Nanobody substitutions against an IS116/IS110/IS902 family transposase

The target is an IS116/IS110/IS902 family transposase from Actinomycetes.

Target sequence: MQLQDNHQQLRTLANHAAPGLQELPGIGPVAAAIIVCAYSQAGRIRSEAAFAALGGVAPIPASSGNTTRHRLSRAGDRQLNRAFDIIVRTRMISDPTTRTYVARRTAEGMTTRETRRCLKRYVCRSVFRHLQAAA

Starting nanobody, numbered sequentially like the target: QVQLVESGGGLVQPGGSLRLSCAASGSNVGFETMGWYRQAPGEQRESVASMLIFESDRYADSVKGRFTISRDNAKNTVALQMNSLKPEDTAVYYCHAAYEYSYGSIHYWGQGTQVTVSS

Predicted structure:
Amino acid sequence: MQLQDNHQQLRTLANHAAPGLQELPGIGPVAAAIIVCAYSQAGRIRSEAAFAALGGVAPIPASSGNTTRHRLSRAGDRQLNRAFDIIVRTRMISDPTTRTYVARRTAEGMTTRETRRCLKRYVCRSVFRHLQAAA
Amino acid sequence: QVQLVESGGGLVQPGGSLRLSCAASGSNVGFETMGWYRQAPGEQRESVASMLIFESDRYADSVKGRFTISRDNAKNTVALQMNSLKPEDTAVYYCHAAYEYSYGSIHYWGQGTQVTVSS
């Protein structure tokens, strides 16, 4: 009862702040609220790359890179990164396009962890595009 | 080695149509992004249309409603149907594809095909 009421309130508030965001696969009221709060608090996010950096999903440079060197950002970025992770995990279960993608990347030799990292970047891109279009 | 080859360019009158095609060879991996860019003389290269994995097809405002991008995965080709062509659409059109990996992306470009819209 109260959990359903809280979700309906979050859904309504998130739809007001970011119309259409919850139409993207795997984005429920909680993830949408986290995204809206992080986007609003960060202020002047002017690029997909800046939003990816905020969410801790920006690519590590391959030429200087060690796959073990990447670290998640702190505080508000952790909440946004977790929202992306929740969306990816939901899509891996319920979204046929995502499941086809995972199967292909697995056949190409990527681990599940590596594939989730790519998927988080695509979630970040889709979210940023929606936030920009709604503005 | 991946190679993108464009075809279908040419001269057409205003209001006419052309269909561009791009074939990708030398790769058995799927591209997450395929699309078309164009460059007029003295201008910067601009995105025209893109098919991005997990997203709706993207179009430049100047071509919306006139151009349609489509993909044939069996033949590993991408096409651009260009209708109601205008002199402003005159440019070299480049095929573009991108492959994503865990820590970055790789971008491929064709050599381009000329489209000229003139009376």

Every structure and binding outcome here comes from computation, not experiment.

1. The consequence of Glu55Tyr is weaker predicted binding. In the starting nanobody, our first template, Glu55 in CDR2 hydrogen bonds to target Ser126 and forms a salt bridge with target Arg129. Tyrosine is bulkier and neutral, so losing the charge pair is a plausible cause, though the mutant cannot be placed reliably on the target. Glu55 stays.

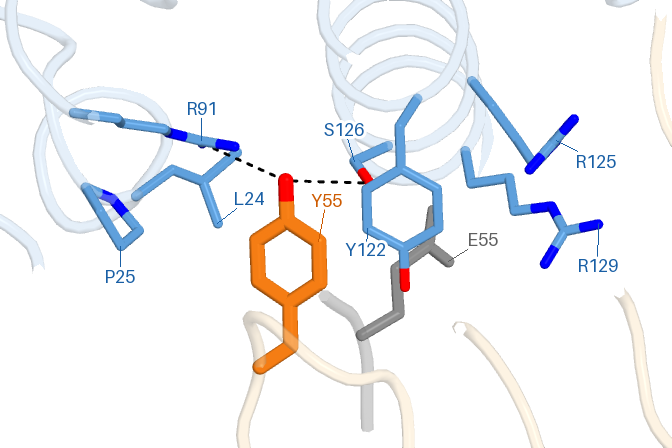
Glu55Tyr near target Ser126 and Arg129, with the old side chain gray, the new one orange and target residues blue. Dashes in these pictures mark polar contacts in a single prediction; the discussion ignores those that don't recur across predictions.

2. With Glu55His, the binder is predicted to be looser than the template. Histidine can hydrogen bond, but it offers target Arg129 no negative charge. That fits the tyrosine result, although there is no trustworthy pose to confirm it, and the template is unchanged.

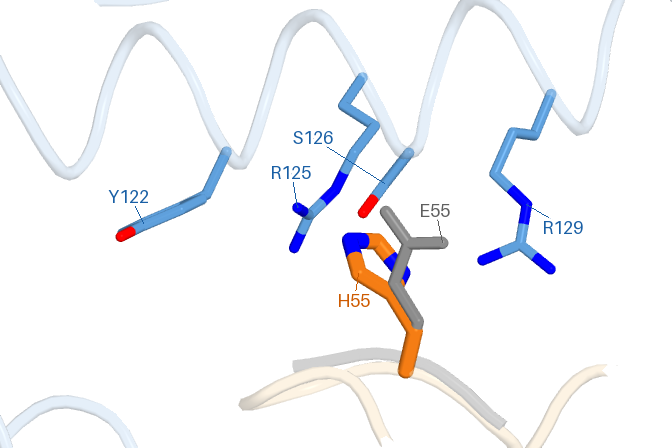
Glu55His overlaid on the template's pose, beside target Arg125, Ser126 and Arg129.

3. The outcome of Ser102Asp is a predicted gain in binding. This CDR3 serine rests against target Glu114 and hydrogen bonds through its backbone to target Arg121. Aspartate keeps both contacts and adds a salt bridge to target Arg117, which apparently outweighs having the negative Glu114 nearby. Binder Glu100 also gains contact with target Cys118. This mutant becomes the template.

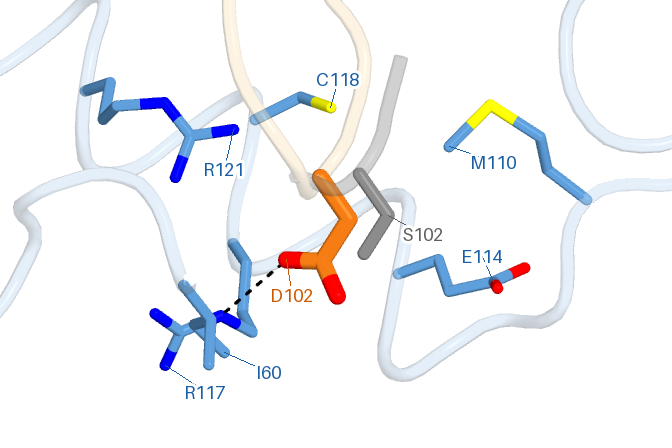
Ser102Asp among target Glu114, Arg117 and Arg121.

4. Glu32Leu/Glu100His/Asp102Lys/Ser105Tyr results in greatly weakened predicted binding. In the template, Glu32 in CDR1 pairs with target Arg104 and Arg105, Glu100 with target Arg121 and Arg125, and Asp102 with target Arg117, while binder Ser105 only grazes target Arg125. Removing three acids and adding a lysine probably suits this arginine-rich surface poorly. The mutant has no dependable pose and is dropped, with no single substitution identifiable as the cause.

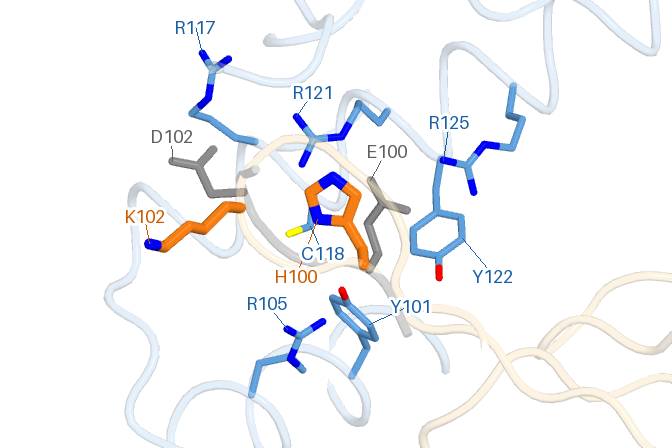
Glu100His/Asp102Lys overlaid on the template's pose, near target Arg117, Arg121 and Arg125.

5. Tyr103Leu is expected to leave the binder looser than the template. This CDR3 tyrosine only brushes target Pro59, Ile60 and Arg121, and where the leucine would sit is uncertain. Such light contacts do not explain the loss. Tyr103 is kept.

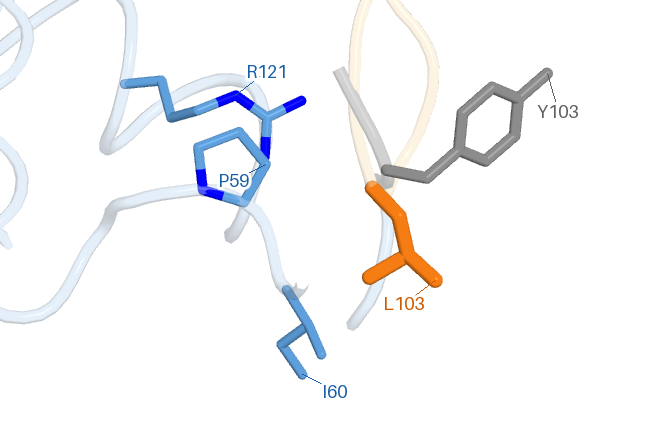
Tyr103Leu beside target Pro59, Ile60 and Arg121.

6. The outcome of Glu55Gln is a large predicted loss of binding. Glutamine has nearly the shape of glutamate and could in principle still hydrogen bond to target Ser126, but it cannot form the salt bridge to target Arg129. No convincing pose emerges. Taken with tyrosine and histidine, this suggests that the charge itself matters, and Glu55 remains.

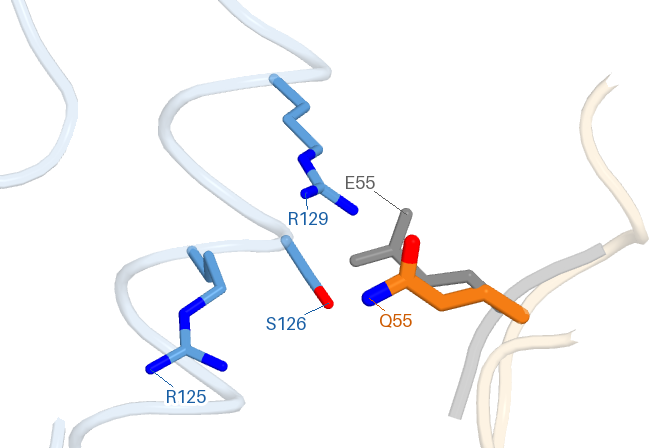
Glu55Gln overlaid on the template's pose, with target Arg125, Ser126 and Arg129.

7. The consequence of Phe54Ile is much weaker predicted binding. Phe54 in CDR2 nestles among target Thr97, Thr98, Tyr101, Leu119 and Tyr122. Isoleucine is also hydrophobic, but its shorter, branched side chain probably cannot cover this patch as a flat ring does. The model settles on no clear arrangement, and the template keeps Phe54.

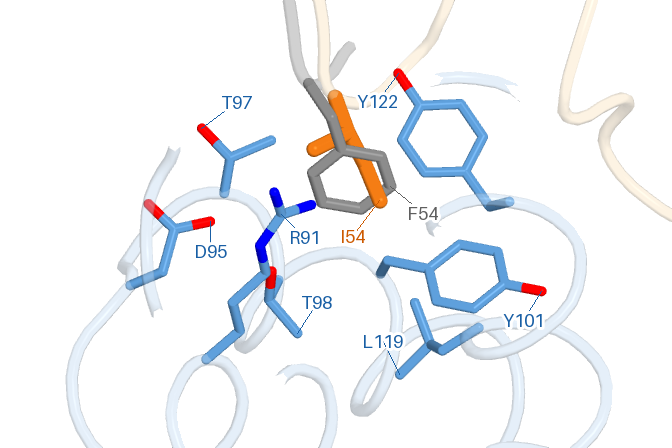
Phe54Ile among target Thr97, Thr98, Tyr101, Leu119 and Tyr122.

8. With Gly30Glu/Phe54Leu/Glu100Asp/Tyr103Lys, the binder is predicted to be far looser than the template. Gly30 in CDR1 makes a backbone hydrogen bond to target Arg104 and now acquires a side chain. The mutant also gives up the rings at binder positions 54 and 103 and shortens the acid that reaches target Arg121 and Arg125. Its contacts cannot be read reliably, nor the four effects separated. None is carried forward.

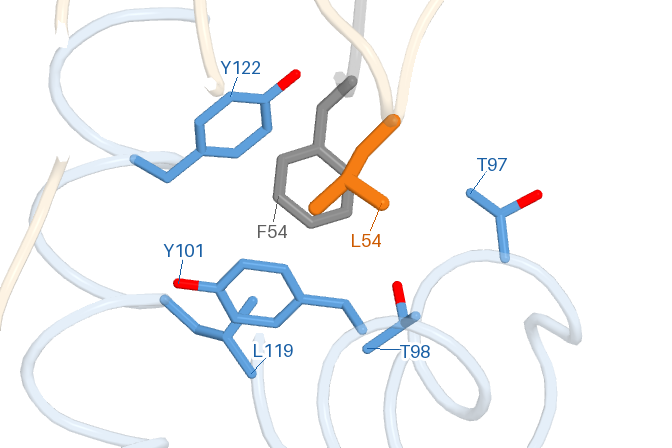
Phe54Leu with target Thr97, Tyr101, Leu119 and Tyr122.

9. The outcome of Phe54Asn is a large loss of predicted binding. A small polar amide replaces the ring lying against target Tyr101, Leu119 and Tyr122, and the complex becomes uncertain. Since both isoleucine and asparagine fare badly, the site seems to need a broad aromatic surface. Phe54 stays.

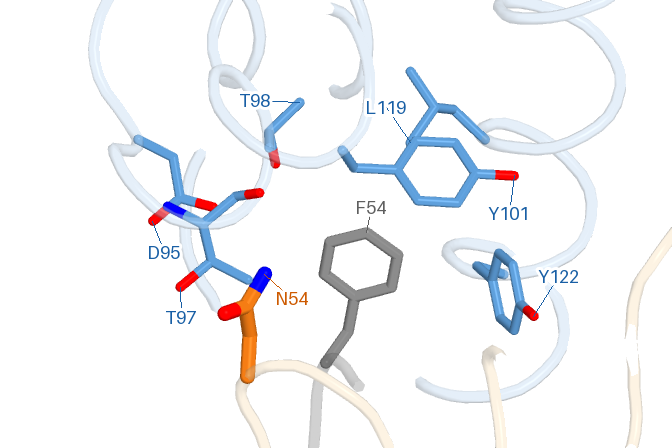
Phe54Asn overlaid on the template's pose, near target Tyr101, Leu119 and Tyr122.

10. Tyr99Phe results in stronger predicted binding. Tyr99 in CDR3 touches target Arg105 and Glu108 and hydrogen bonds to the latter, whereas phenylalanine, lacking the hydroxyl, makes no lasting target contact. Elsewhere, binder Asp102 gains a backbone-to-backbone hydrogen bond with target Ile60, and binder Gly30 loses its bond to target Arg104. The loop may settle differently, but the local contacts do not explain the gain. Phe99 joins the template.

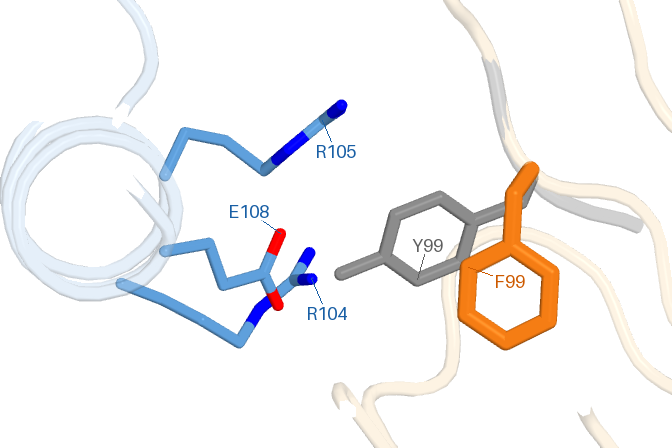
Tyr99Phe beside target Arg104, Arg105 and Glu108.

11. Glu32Asp/Phe54Leu/Glu100Leu/Asp102Gly is expected to make the binder far looser than the template. The shorter Asp32 keeps the salt bridge to target Arg105 but loses the one to Arg104, and Leu54 no longer reaches target Thr98 or Leu119. Leu100 lies against target Cys118, Arg121 and Tyr122 without glutamate's salt bridges, and Gly102 cannot pair with target Arg117. The whole pose also shifts, so the cost cannot be pinned on one substitution. The template stands.

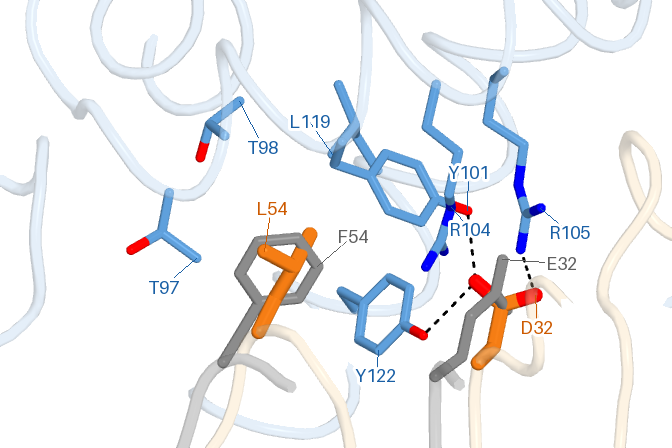
Glu32Asp/Phe54Leu with target Tyr101, Arg104, Arg105, Leu119 and Tyr122.

12. The outcome of Glu100Met is a predicted gain in binding. Methionine gives up the salt bridges to target Arg121 and Arg125, keeps the backbone hydrogen bond to target Arg105, and lies along target Cys118, Arg121 and Tyr122. A flexible nonpolar chain may fit here better than a carboxylate, which is costly to remove from water. In CDR2, Leu52 gains contact with target Arg125, Glu55 forms a salt bridge with that arginine, and Ile53 reaches target Thr97. Met100 is carried forward.

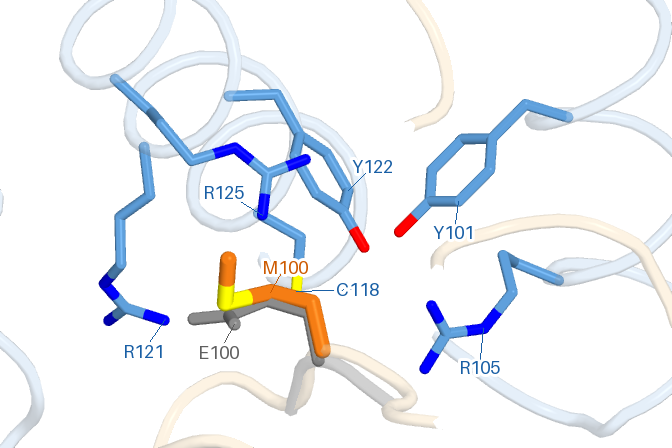
Glu100Met among target Cys118, Arg121, Tyr122 and Arg125.

13. The consequence of Gly30Arg/Leu52Glu/Phe99Arg/Tyr101Glu is strengthened predicted binding. Glu52 replaces leucine's contact with target Arg125 by salt bridges to both Arg125 and Arg129. Binder Glu101 keeps the backbone hydrogen bond to target Arg121 and adds a salt bridge to target Arg105. Arg99 pairs with target Glu108, despite sitting near target Arg104 and Arg105, and Arg30 leans on target Arg104, which glycine hardly reached. Some contacts go, including Phe54 with target Tyr101 and Glu55 with target Arg125. Better charge matching is a reasonable explanation, but the credit belongs to the set, and all four enter the template.

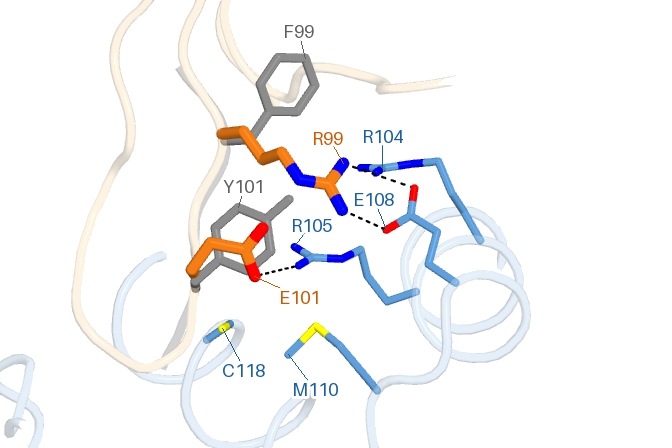
Phe99Arg/Tyr101Glu near target Arg104, Arg105 and Glu108.

14. With Glu32Thr, the binder is predicted to be much looser than the template. Glu32 bridges target Arg104 and Arg105, sits against target Tyr101 and Tyr122, and hydrogen bonds to the latter. Threonine is short and neutral, so it probably cannot maintain this network, and the mutant yields no credible pose. Glu32 is retained.

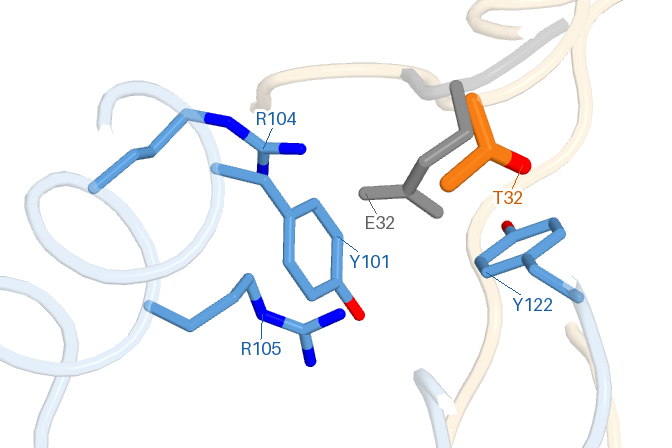
Glu32Thr overlaid on the template's pose, with target Tyr101, Arg104, Arg105 and Tyr122.

15. The outcome of Phe54Leu/Arg58Phe/Asp102Glu/Gly104Ile is a predicted loss of binding. Phe58 in CDR2 removes a positive charge near target Arg129 and contacts target Arg129, His130 and Ala133, which looks helpful. However, Leu54 trades target Thr98 and Leu119 for Tyr101, and the longer Glu102 loses the salt bridges to target Arg117 and Arg121. Ile104 in CDR3, like the glycine before it, only skims the target. Binder Glu32 also loses its pairing with target Arg104. These losses probably outweigh the new contacts, and the set is dropped.

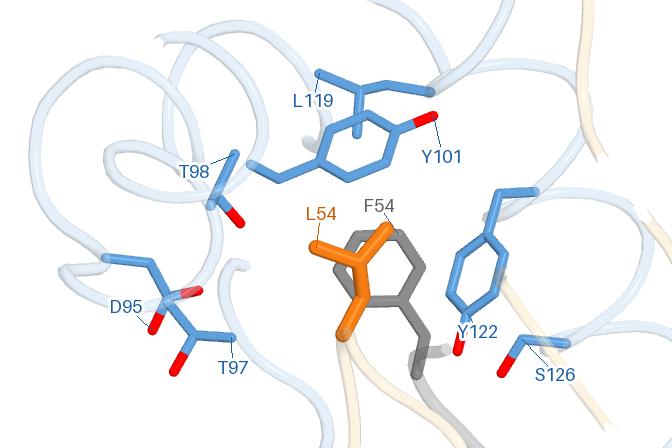
Phe54Leu among target Thr97, Thr98, Tyr101, Leu119 and Tyr122.

The best design overall is mutant 13, which carries Gly30Arg/Leu52Glu/Tyr99Arg/Glu100Met/Tyr101Glu/Ser102Asp relative to the start. It is predicted to bind far better than the starting nanobody, with a confidently modelled interface.

Final sequence: QVQLVESGGGLVQPGGSLRLSCAASGSNVRFETMGWYRQAPGEQRESVASMEIFESDRYADSVKGRFTISRDNAKNTVALQMNSLKPEDTAVYYCHAARMEDYGSIHYWGQGTQVTVSS

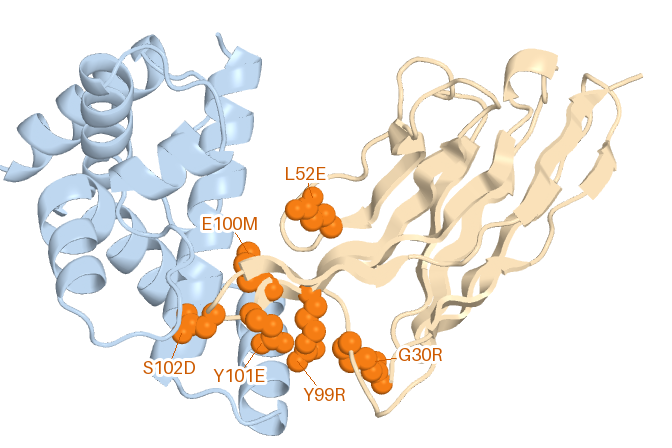
The whole final complex, with the target pale blue, the binder pale orange and side chains that differ from the start as orange spheres.

On this largely helical, arginine-rich site, the predictions favor well-placed acids around a nonpolar center. The best-supported binder acids are Glu32 facing target Arg104 and Arg105, Glu55 facing target Ser126 and Arg129, and Asp102 facing target Arg117 and Arg121. Binder Glu52, Glu101, Arg30 and Arg99 are supported only as a group. In the center, the predictions favor aromatic Phe54 beside Ile53, against target Thr97 and Tyr122, and flexible, nonpolar Met100 against target Cys118, Arg121 and Tyr122.

They argue against neutralizing binder Glu32 or Glu55, shrinking Phe54, or swapping Tyr103 for leucine. Changing an acid's length at position 32 or 102 also looks risky, though that is only tried alongside other substitutions. Avoid assuming that every salt bridge must be kept, since at position 100 the predictions prefer packing to charge.